A helical tyrosine, flanked by hydrophobic side chains and a nearby glutamate, marked the binding site on the target, a DUF5062 family protein from Photobacterium damselae. The binder was an antibody Fv. All structures and binding effects here were computed predictions, not experimental findings.

Target sequence: MNKMKNEAKLIKKALELGFSYAKQQGYGDLDKSVPANYRVEIIYRMLVECKQITPLAVDQEDSIHMKHKLAIWISRLLPPEHELLQ

Starting design: VH: QVQLVQSGAEVKKPGSSVKVSCKASGGNFDTAVISWVRQAPGQGLEYLGYIYPRRDETRYNQKFKGRVTITADKSTSTAYMELSSLRSEDTAVYYCARYLLVSSFGIIGFYWGQGTMVTVSS VL: DVVMTQSPLSLPVTLGQPASISCRSSQSLLNENGNNLLYWFQQRPGQSPRRLIYKASNRYSGVPDRFSGSGSGTDFTLKISRVEAEDVGVYYCMQGLQYPLTFGQGTKLEIK

Computed backbone of the complex, before any changes:
């Protein structure tokens, strides 16, 4: 697995949009109720549920791989000229 | 949008079995939990058990041990609940429900099917 | 099994007035990570249950803000600040700490 340029910042952006998307999909204001250590997993699982990303293999469902999936997801949604993709 | 559509009402005799289906649309079938809950007329909700299709994992409420079987068909995104050795007290509306379990955080997203009335009478 | 006890079982309320429903568990629903695994559902007459509150106090999208949940451990409360005609139905608490999942007996809210 190759780490993306600006991956940490991409993950932060993915969580922001992910929580907004989760509210839109009927999960409520998860960003207000979810401690920091669960945020990646919750958004990952919600995005799998909504078919926005494919699930990781069972033996690869860990924090590092989930973070990478979120970074890839957000990178496909951002405008090509976005500073995080430069 | 997740939707759960259940099979139609059934009338059964004591001693027989019933198999109720729950077809899921929207969402990822394999990675969510499908649970079964029943409600006798004028009564509360009673949990029967669940299946987690990704791992083919089932658990049953001990009250129904030996009488309830829960299965899933991934190719049709359909879960099934079969209750055997039916008695008149098994007359109830049977619901499927679908949710995501997030480790120690808890359950998120909780969707109910429309229910299936099962009447057990001689 | 975790026993869930609701009170009152019948709750007649005047339109526009507050309503309060208690739910108690036979053991703490607070897991080792500080999560209260208590959920509320509403069942309108003739309908399937629908989700209201997750983890004691968090409303799902589309649930009016007149609904609020509170409590921790073994004692939980669902409040409706101003009851409307559409709120008629049966309210259930459910614990998600251990299987089998278990429900309170239900509280039937009706307009008097």
């Amino acid at each position: 697995m190759n780490k993306m340029k600006n991956e940490a910042k991409l993950i932060k952006k993915a969580l922001e949009l992910g929580f907004s998307y989760a509210k839109q999909q009927g999960y409520g204001d998860l960003d207000k109720s979810v401690p920091a250590n669960y945020r990646v997993e919750i958004i990952y699982r919600m995005l799998v549920e909504c078919k926005q990303i494919t699930p990781l293999a069972v033996d690869q469902e860990d924090s590092i791989h989930m973070k990478h999936k979120l970074a890839i997801w957000i990178s496909r949604l951002l405008p090509p000229e976005h500073e995080l993709l430069q | 949008q997740v939707q759960l559509v259940q099979s139609g009402a059934e009338v059964k005799k004591p001693g027989s079995s019933v198999k109720v289906s729950c077809k899921a649309s929207g969402g990822n079938f394999d990675t969510a939990v499908i649970s079964w809950v029943r409600q006798a007329p004028g009564q509360g909700l009673e949990y029967l058990g669940y299946i987690y299709p990704r791992r083919d994992e089932t658990r049953y409420n001990q009250k129904f041990k030996g009488r309830v079987t829960i299965t899933a068909d991934k190719s049709t995104s359909t879960a099934y609940m079969e209750l055997s050795s039916l008695r008149s007290e098994d007359t109830a509306v049977y619901y499927c429900a679908r949710y995501l379990l997030v480790s120690s955080f808890g359950i998120i997203g909780f969707y109910w099917g429309q229910g299936t009335m099962v009447t057990v009478s001689s | 099994d975790v026993v869930m006890t609701q009170s009152p079982l019948s709750l007649p309320v005047t339109l526009g007035q507050p309503a309060s429903i208690s739910c108690r568990s036979s053991q703490s629903l607070l897991n080792e990570n500080g999560n209260n695994l208590l959920y509320w559902f509403q069942q309108r007459p003739g309908q399937s249950p629908r989700r209201l509150i997750y983890k004691a106090s968090n409303r799902y999208s589309g649930v009016p803000d007149r609904f609020s949940g509170s409590g921790s451990g073994t004692d939980f409360t669902l409040k409706i600040s101003r009851v409307e005609a559409e709120d008629v139905g049966v309210y259930y608490c459910m614990q998600g700490l251990q299987y089998p999942l278990t429900f309170g007996q239900g509280t039937k809210l009706e307009i008097k």

Numbering runs sequentially along each chain. Binder residues are marked heavy or light, and unmarked residues belong to the target. Each trial mutated the incumbent, the best design so far.

In the first trial, methionine in place of heavy Arg54 and histidine in place of heavy Val102 seemed to hurt predicted binding badly. The arginine had rested on Pro55 and Val58 and hydrogen-bonded to the Leu56 backbone, a bond methionine's side chain cannot donate. The valine had fitted against Glu41 and Ile42. The variant could not be placed reliably, so its contacts were unknown.

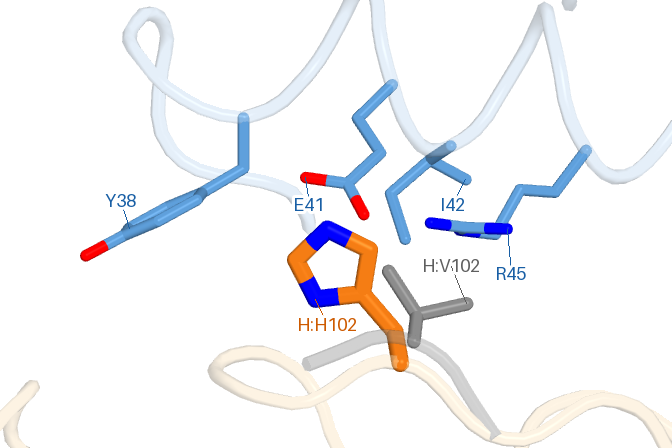
Histidine (orange) in place of heavy Val102 (gray), with target Tyr38, Glu41, Ile42 and Arg45 in blue. These views use one predicted model apiece and draw its polar contacts as dashes; a bond that most other predictions lack is treated as absent in the text.

The model suggested that aspartate in place of heavy Gly27, valine in place of heavy Arg55, and isoleucines in place of heavy Ser104 and heavy Phe105 greatly loosened binding. No dependable complex emerged. CDR-H3 gave up a hydroxyl bonded to Tyr38 and a ring lying across Val34, Pro35, Tyr38 and Ile42, either of which may have mattered.

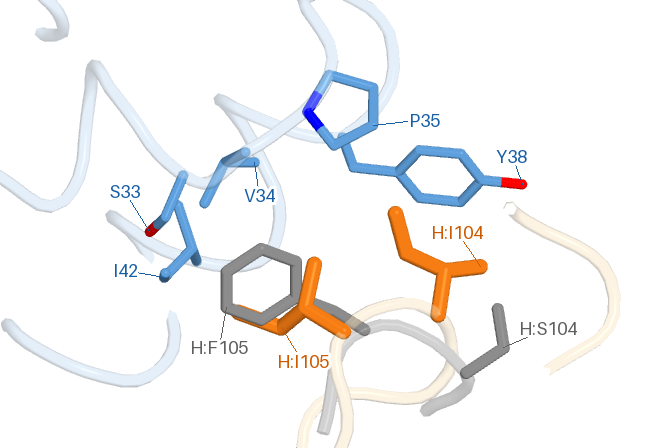
Isoleucines in place of heavy Ser104 and heavy Phe105, with target Val34, Pro35, Tyr38 and Ile42.

Against the incumbent, histidine in place of heavy Leu100 and arginine in place of heavy Ser103 were predicted to leave a far poorer binder. The leucine had leaned on Glu49, and the serine had hydrogen-bonded to Glu41. Without a trustworthy structure, the cause stayed unclear.

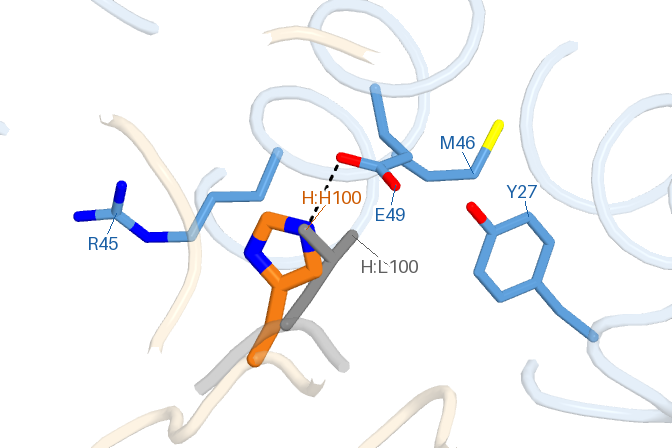
Histidine in place of heavy Leu100, with target Tyr27, Arg45, Met46 and Glu49.

Tyrosine in place of heavy Arg54, applied alone, yielded a much tighter predicted binder and became the incumbent. This CDR-H2 position now hydrogen-bonded to the backbones of Ala57 and Val58 as well as Leu56, and to the Glu61 side chain, while lying against Val58 and Glu61. Neighbouring heavy Arg55 gained a salt bridge to Glu61. A rigid ring with a polar tip apparently suited this loop, outweighing some lost light-chain contacts.

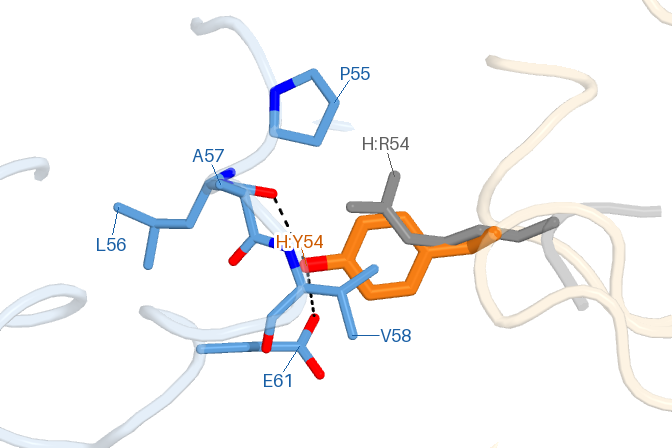
Tyrosine in place of heavy Arg54, with target Leu56, Ala57, Val58 and Glu61.

With histidine in place of heavy Tyr52, lysine in place of heavy Arg55, isoleucine in place of heavy Arg98 and threonine in place of heavy Leu101, the Fv was expected to bind much more weakly. Its placement was uncertain. The tyrosine and leucine had only grazed the target, so a likelier cause lay with the arginines, especially as isoleucine could not keep the salt bridge to Glu49.

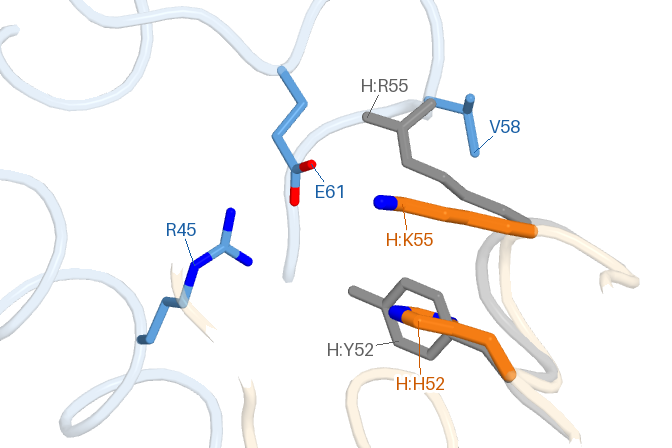
Lysine in place of heavy Arg55 and histidine in place of heavy Tyr52, overlaid on the earlier pose with target Arg45, Val58 and Glu61.

The next trial evaluated alanine in place of heavy Asn28, arginine in place of heavy Tyr54, lysine in place of heavy Ser104 and glycine in place of heavy Phe105. Predicted binding was far weaker. Alanine still touched Val48, but arginine restored the sparser starting contacts, lysine met Tyr38 without a hydrogen bond, and glycine left the ring's hydrophobic patch vacant.

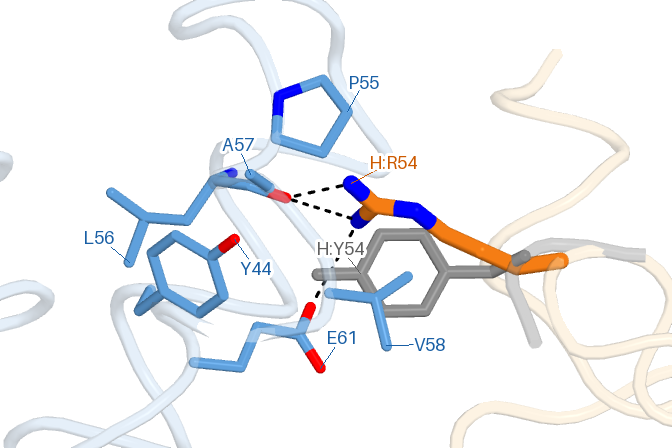
Arginine in place of heavy Tyr54, with target Pro55, Leu56, Val58 and Glu61.

Phenylalanine in place of heavy Tyr54, with histidine in place of light Asn58, seemed to hurt modeled binding. Phenylalanine sat against Pro55 and Val58 but made none of tyrosine's hydrogen bonds, while histidine settled against Ser33. The missing hydroxyl was the plausible cause, though it was not tested alone.

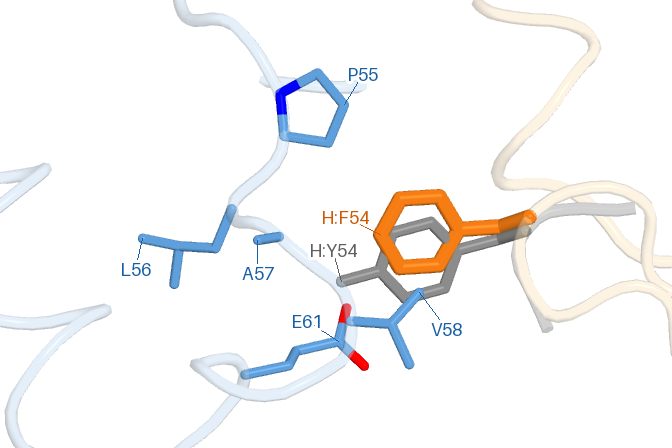
Phenylalanine in place of heavy Tyr54, with target Pro55, Leu56, Val58 and Glu61.

Modeling suggested that proline in place of heavy Gly27, glutamine in place of heavy Arg98, threonine in place of heavy Ser103 and leucine in place of light Asn33 loosened binding sharply. No reliable arrangement was found. The glycine backbone had bonded to Lys51 and the serine to Glu41, and removing the charge paired with Glu49 was again a suspect.

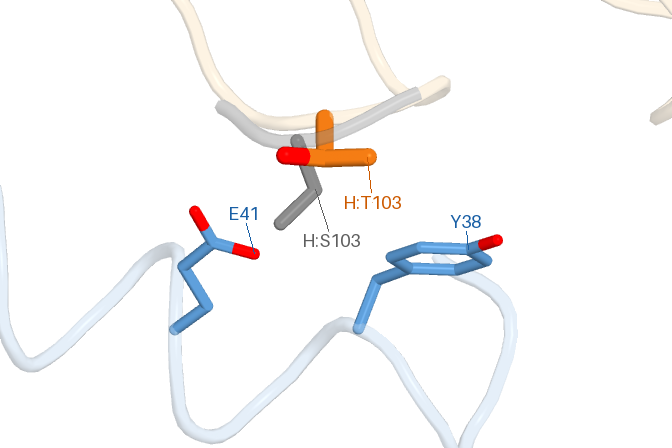
Threonine in place of heavy Ser103, with target Tyr38 and Glu41.

Against the incumbent, phenylalanine in place of heavy Asn28 was predicted to make a poorer binder. In CDR-H1, the ring reached beyond Val48 to Lys51, Thr54 and Pro55, but this position's backbone hydrogen bonds to Glu49 disappeared. Broader packing apparently did not repay that loss.

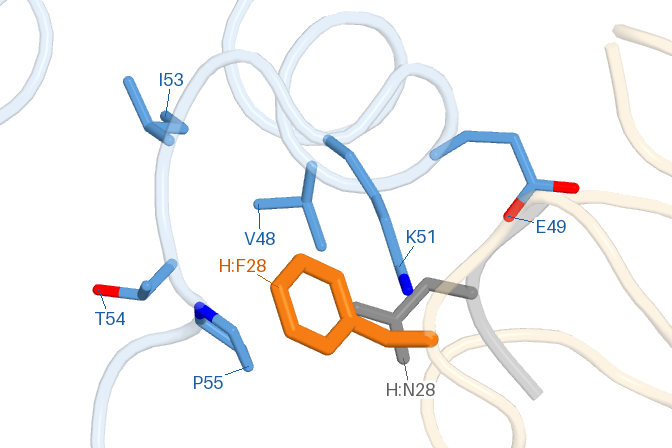
Phenylalanine in place of heavy Asn28, with target Val48, Glu49, Lys51, Thr54 and Pro55.

Glycine in place of heavy Ser104 and tryptophan in place of heavy Phe105, applied together, yielded a tighter predicted binder, and both were carried forward. Glycine bonded to Tyr38 through its backbone, while tryptophan covered Val34, Tyr38 and Ile42. Heavy Ile108 gained contact with Tyr27 and Ile42, although heavy Ser103 lost its bonds to Glu41. A flexible neighbour may have helped the larger ring settle.

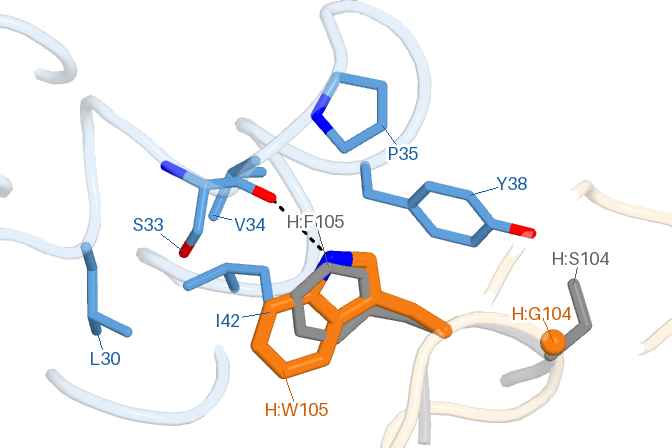
Glycine in place of heavy Ser104 and tryptophan in place of heavy Phe105, with target Val34, Tyr38 and Ile42.

With phenylalanines in place of heavy Tyr52 and heavy Tyr54, serine in place of heavy Arg55 and valine in place of heavy Gly104, the Fv bound far more weakly in the model. Its geometry was unresolved, but the mutations removed both polar groups that had engaged Glu61, and valine may have constrained the loop beside Tyr38.

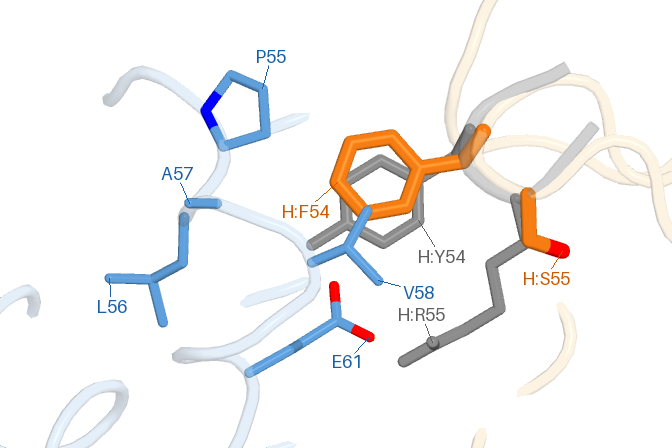
Phenylalanine in place of heavy Tyr54 and serine in place of heavy Arg55, with target Leu56, Val58 and Glu61.

Another trial evaluated alanine in place of heavy Gly27, phenylalanine in place of heavy Tyr54, serine in place of light Asn35 and aspartate in place of light Asn58. Computed binding was weaker than the incumbent's. Alanine met Glu49, aspartate bonded to Ser33, and serine made no lasting contact. Phenylalanine stayed against Val58 and Glu61 without hydrogen bonds, again hinting that the ring alone was insufficient.

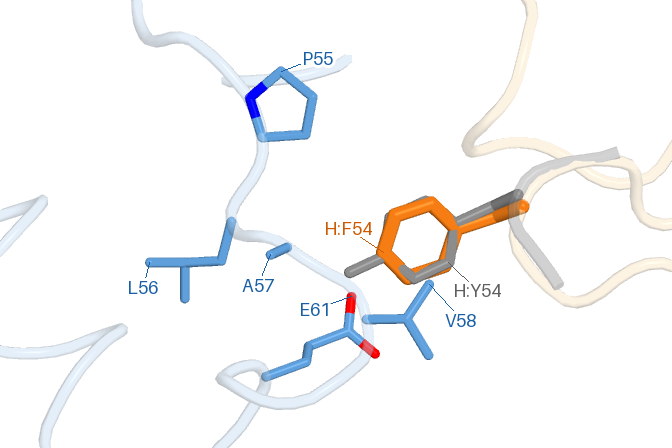
Phenylalanine in place of heavy Tyr54, with target Leu56, Ala57, Val58 and Glu61.

Histidine in place of heavy Tyr54, isoleucine in place of heavy Thr58, arginine in place of heavy Ser103 and aspartate in place of light Asn33 seemed to help predicted binding, and all four entered the incumbent. Histidine, another polar ring, lay against Pro55 and Val58 and kept the Leu56 backbone bond. Aspartate preserved a bond to Tyr38, arginine only brushed the target, and isoleucine stayed clear of it. New hydrogen bonds from light Asn35 to Tyr38 and light Tyr54 to Asp29 may have contributed, but the contacts singled out no one mutation.

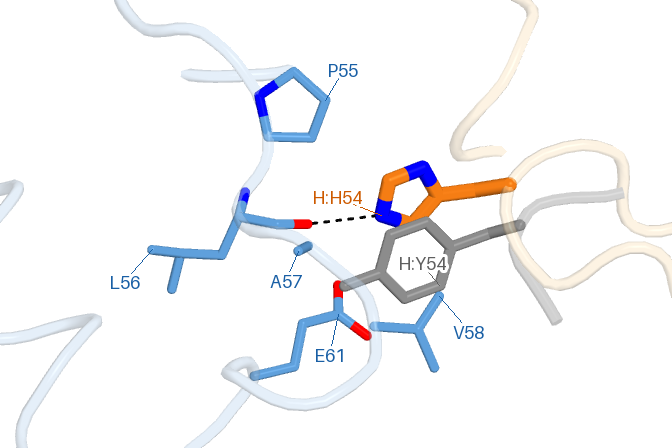
Histidine in place of heavy Tyr54, with target Pro55, Leu56, Val58 and Glu61.

The model suggested that phenylalanine in place of heavy His54, alanine in place of heavy Gly104, and prolines in place of heavy Arg55 and heavy Ile108 greatly loosened binding. It gave no credible complex. The replaced side chains had supplied the Leu56 bond, the Glu61 salt bridge and packing against Tyr27, Leu30 and Ile42. The prolines may also have distorted both loops.

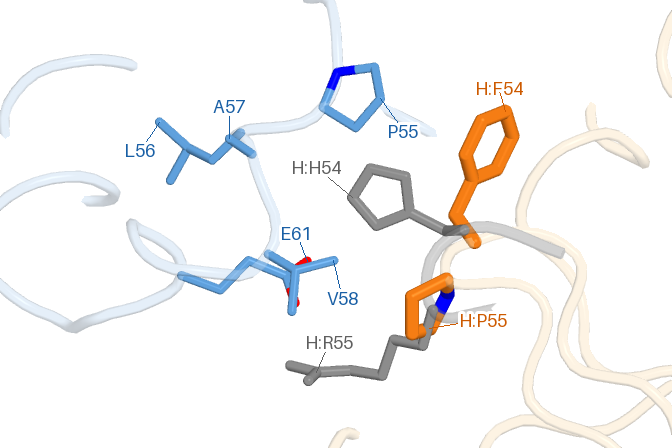
Phenylalanine in place of heavy His54 and proline in place of heavy Arg55, overlaid on the earlier pose with target Leu56, Val58 and Glu61.

Against the incumbent, arginine in place of heavy Gly26, alanine in place of heavy Tyr52, phenylalanine in place of heavy Leu101 and leucine in place of light Asp33 were predicted to leave a much poorer binder. The glycine backbone had bonded to Gln25, and leucine's side chain could not replace aspartate's bond to Tyr38. The variant's own contacts were too uncertain to explain the drop.

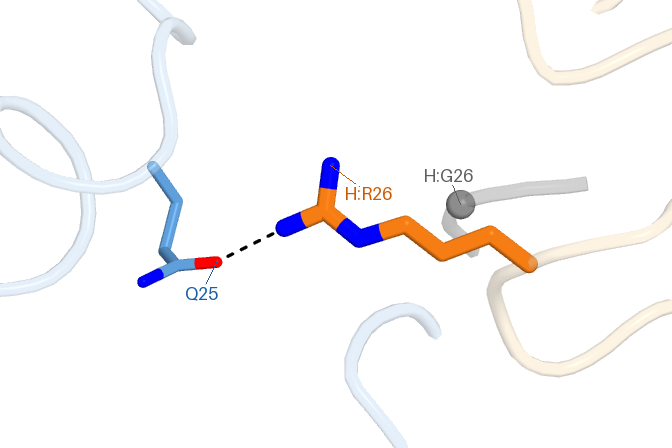
Arginine in place of heavy Gly26, with target Gln25.

The best design came from the thirteenth trial and was predicted to bind far better than the start. Its mutations were heavy His54, heavy Ile58, heavy Arg103, heavy Gly104, heavy Trp105 and light Asp33.

Final design: VH: QVQLVQSGAEVKKPGSSVKVSCKASGGNFDTAVISWVRQAPGQGLEYLGYIYPHRDEIRYNQKFKGRVTITADKSTSTAYMELSSLRSEDTAVYYCARYLLVRGWGIIGFYWGQGTMVTVSS VL: DVVMTQSPLSLPVTLGQPASISCRSSQSLLNEDGNNLLYWFQQRPGQSPRRLIYKASNRYSGVPDRFSGSGSGTDFTLKISRVEAEDVGVYYCMQGLQYPLTFGQGTKLEIK

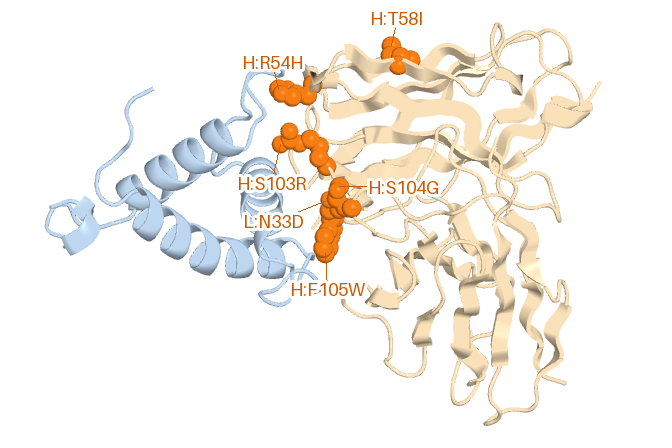
The final complex, with the target pale blue, the binder pale orange and side chains changed from the start as orange spheres.

For this target, the predictions favored a hydrogen-bonding ring, tyrosine or histidine, at heavy position 54 against the Pro55 to Val58 loop, with heavy Arg55 pairing with Glu61. They favored a large aromatic at heavy position 105 over Val34, Pro35, Tyr38 and Ile42, best as tryptophan beside glycine, supported by hydrophobic heavy Ile108 and polar partners for Tyr38 at light positions 33 and 35. Glu49 was best met by the charge of heavy Arg98 and the backbone of heavy Asn28. The predictions argued against phenylalanine at heavy position 28 and, from combined mutations only, against nonpolar residues at heavy position 54 or light position 33, removing the ring at heavy position 105, or giving up either salt bridge.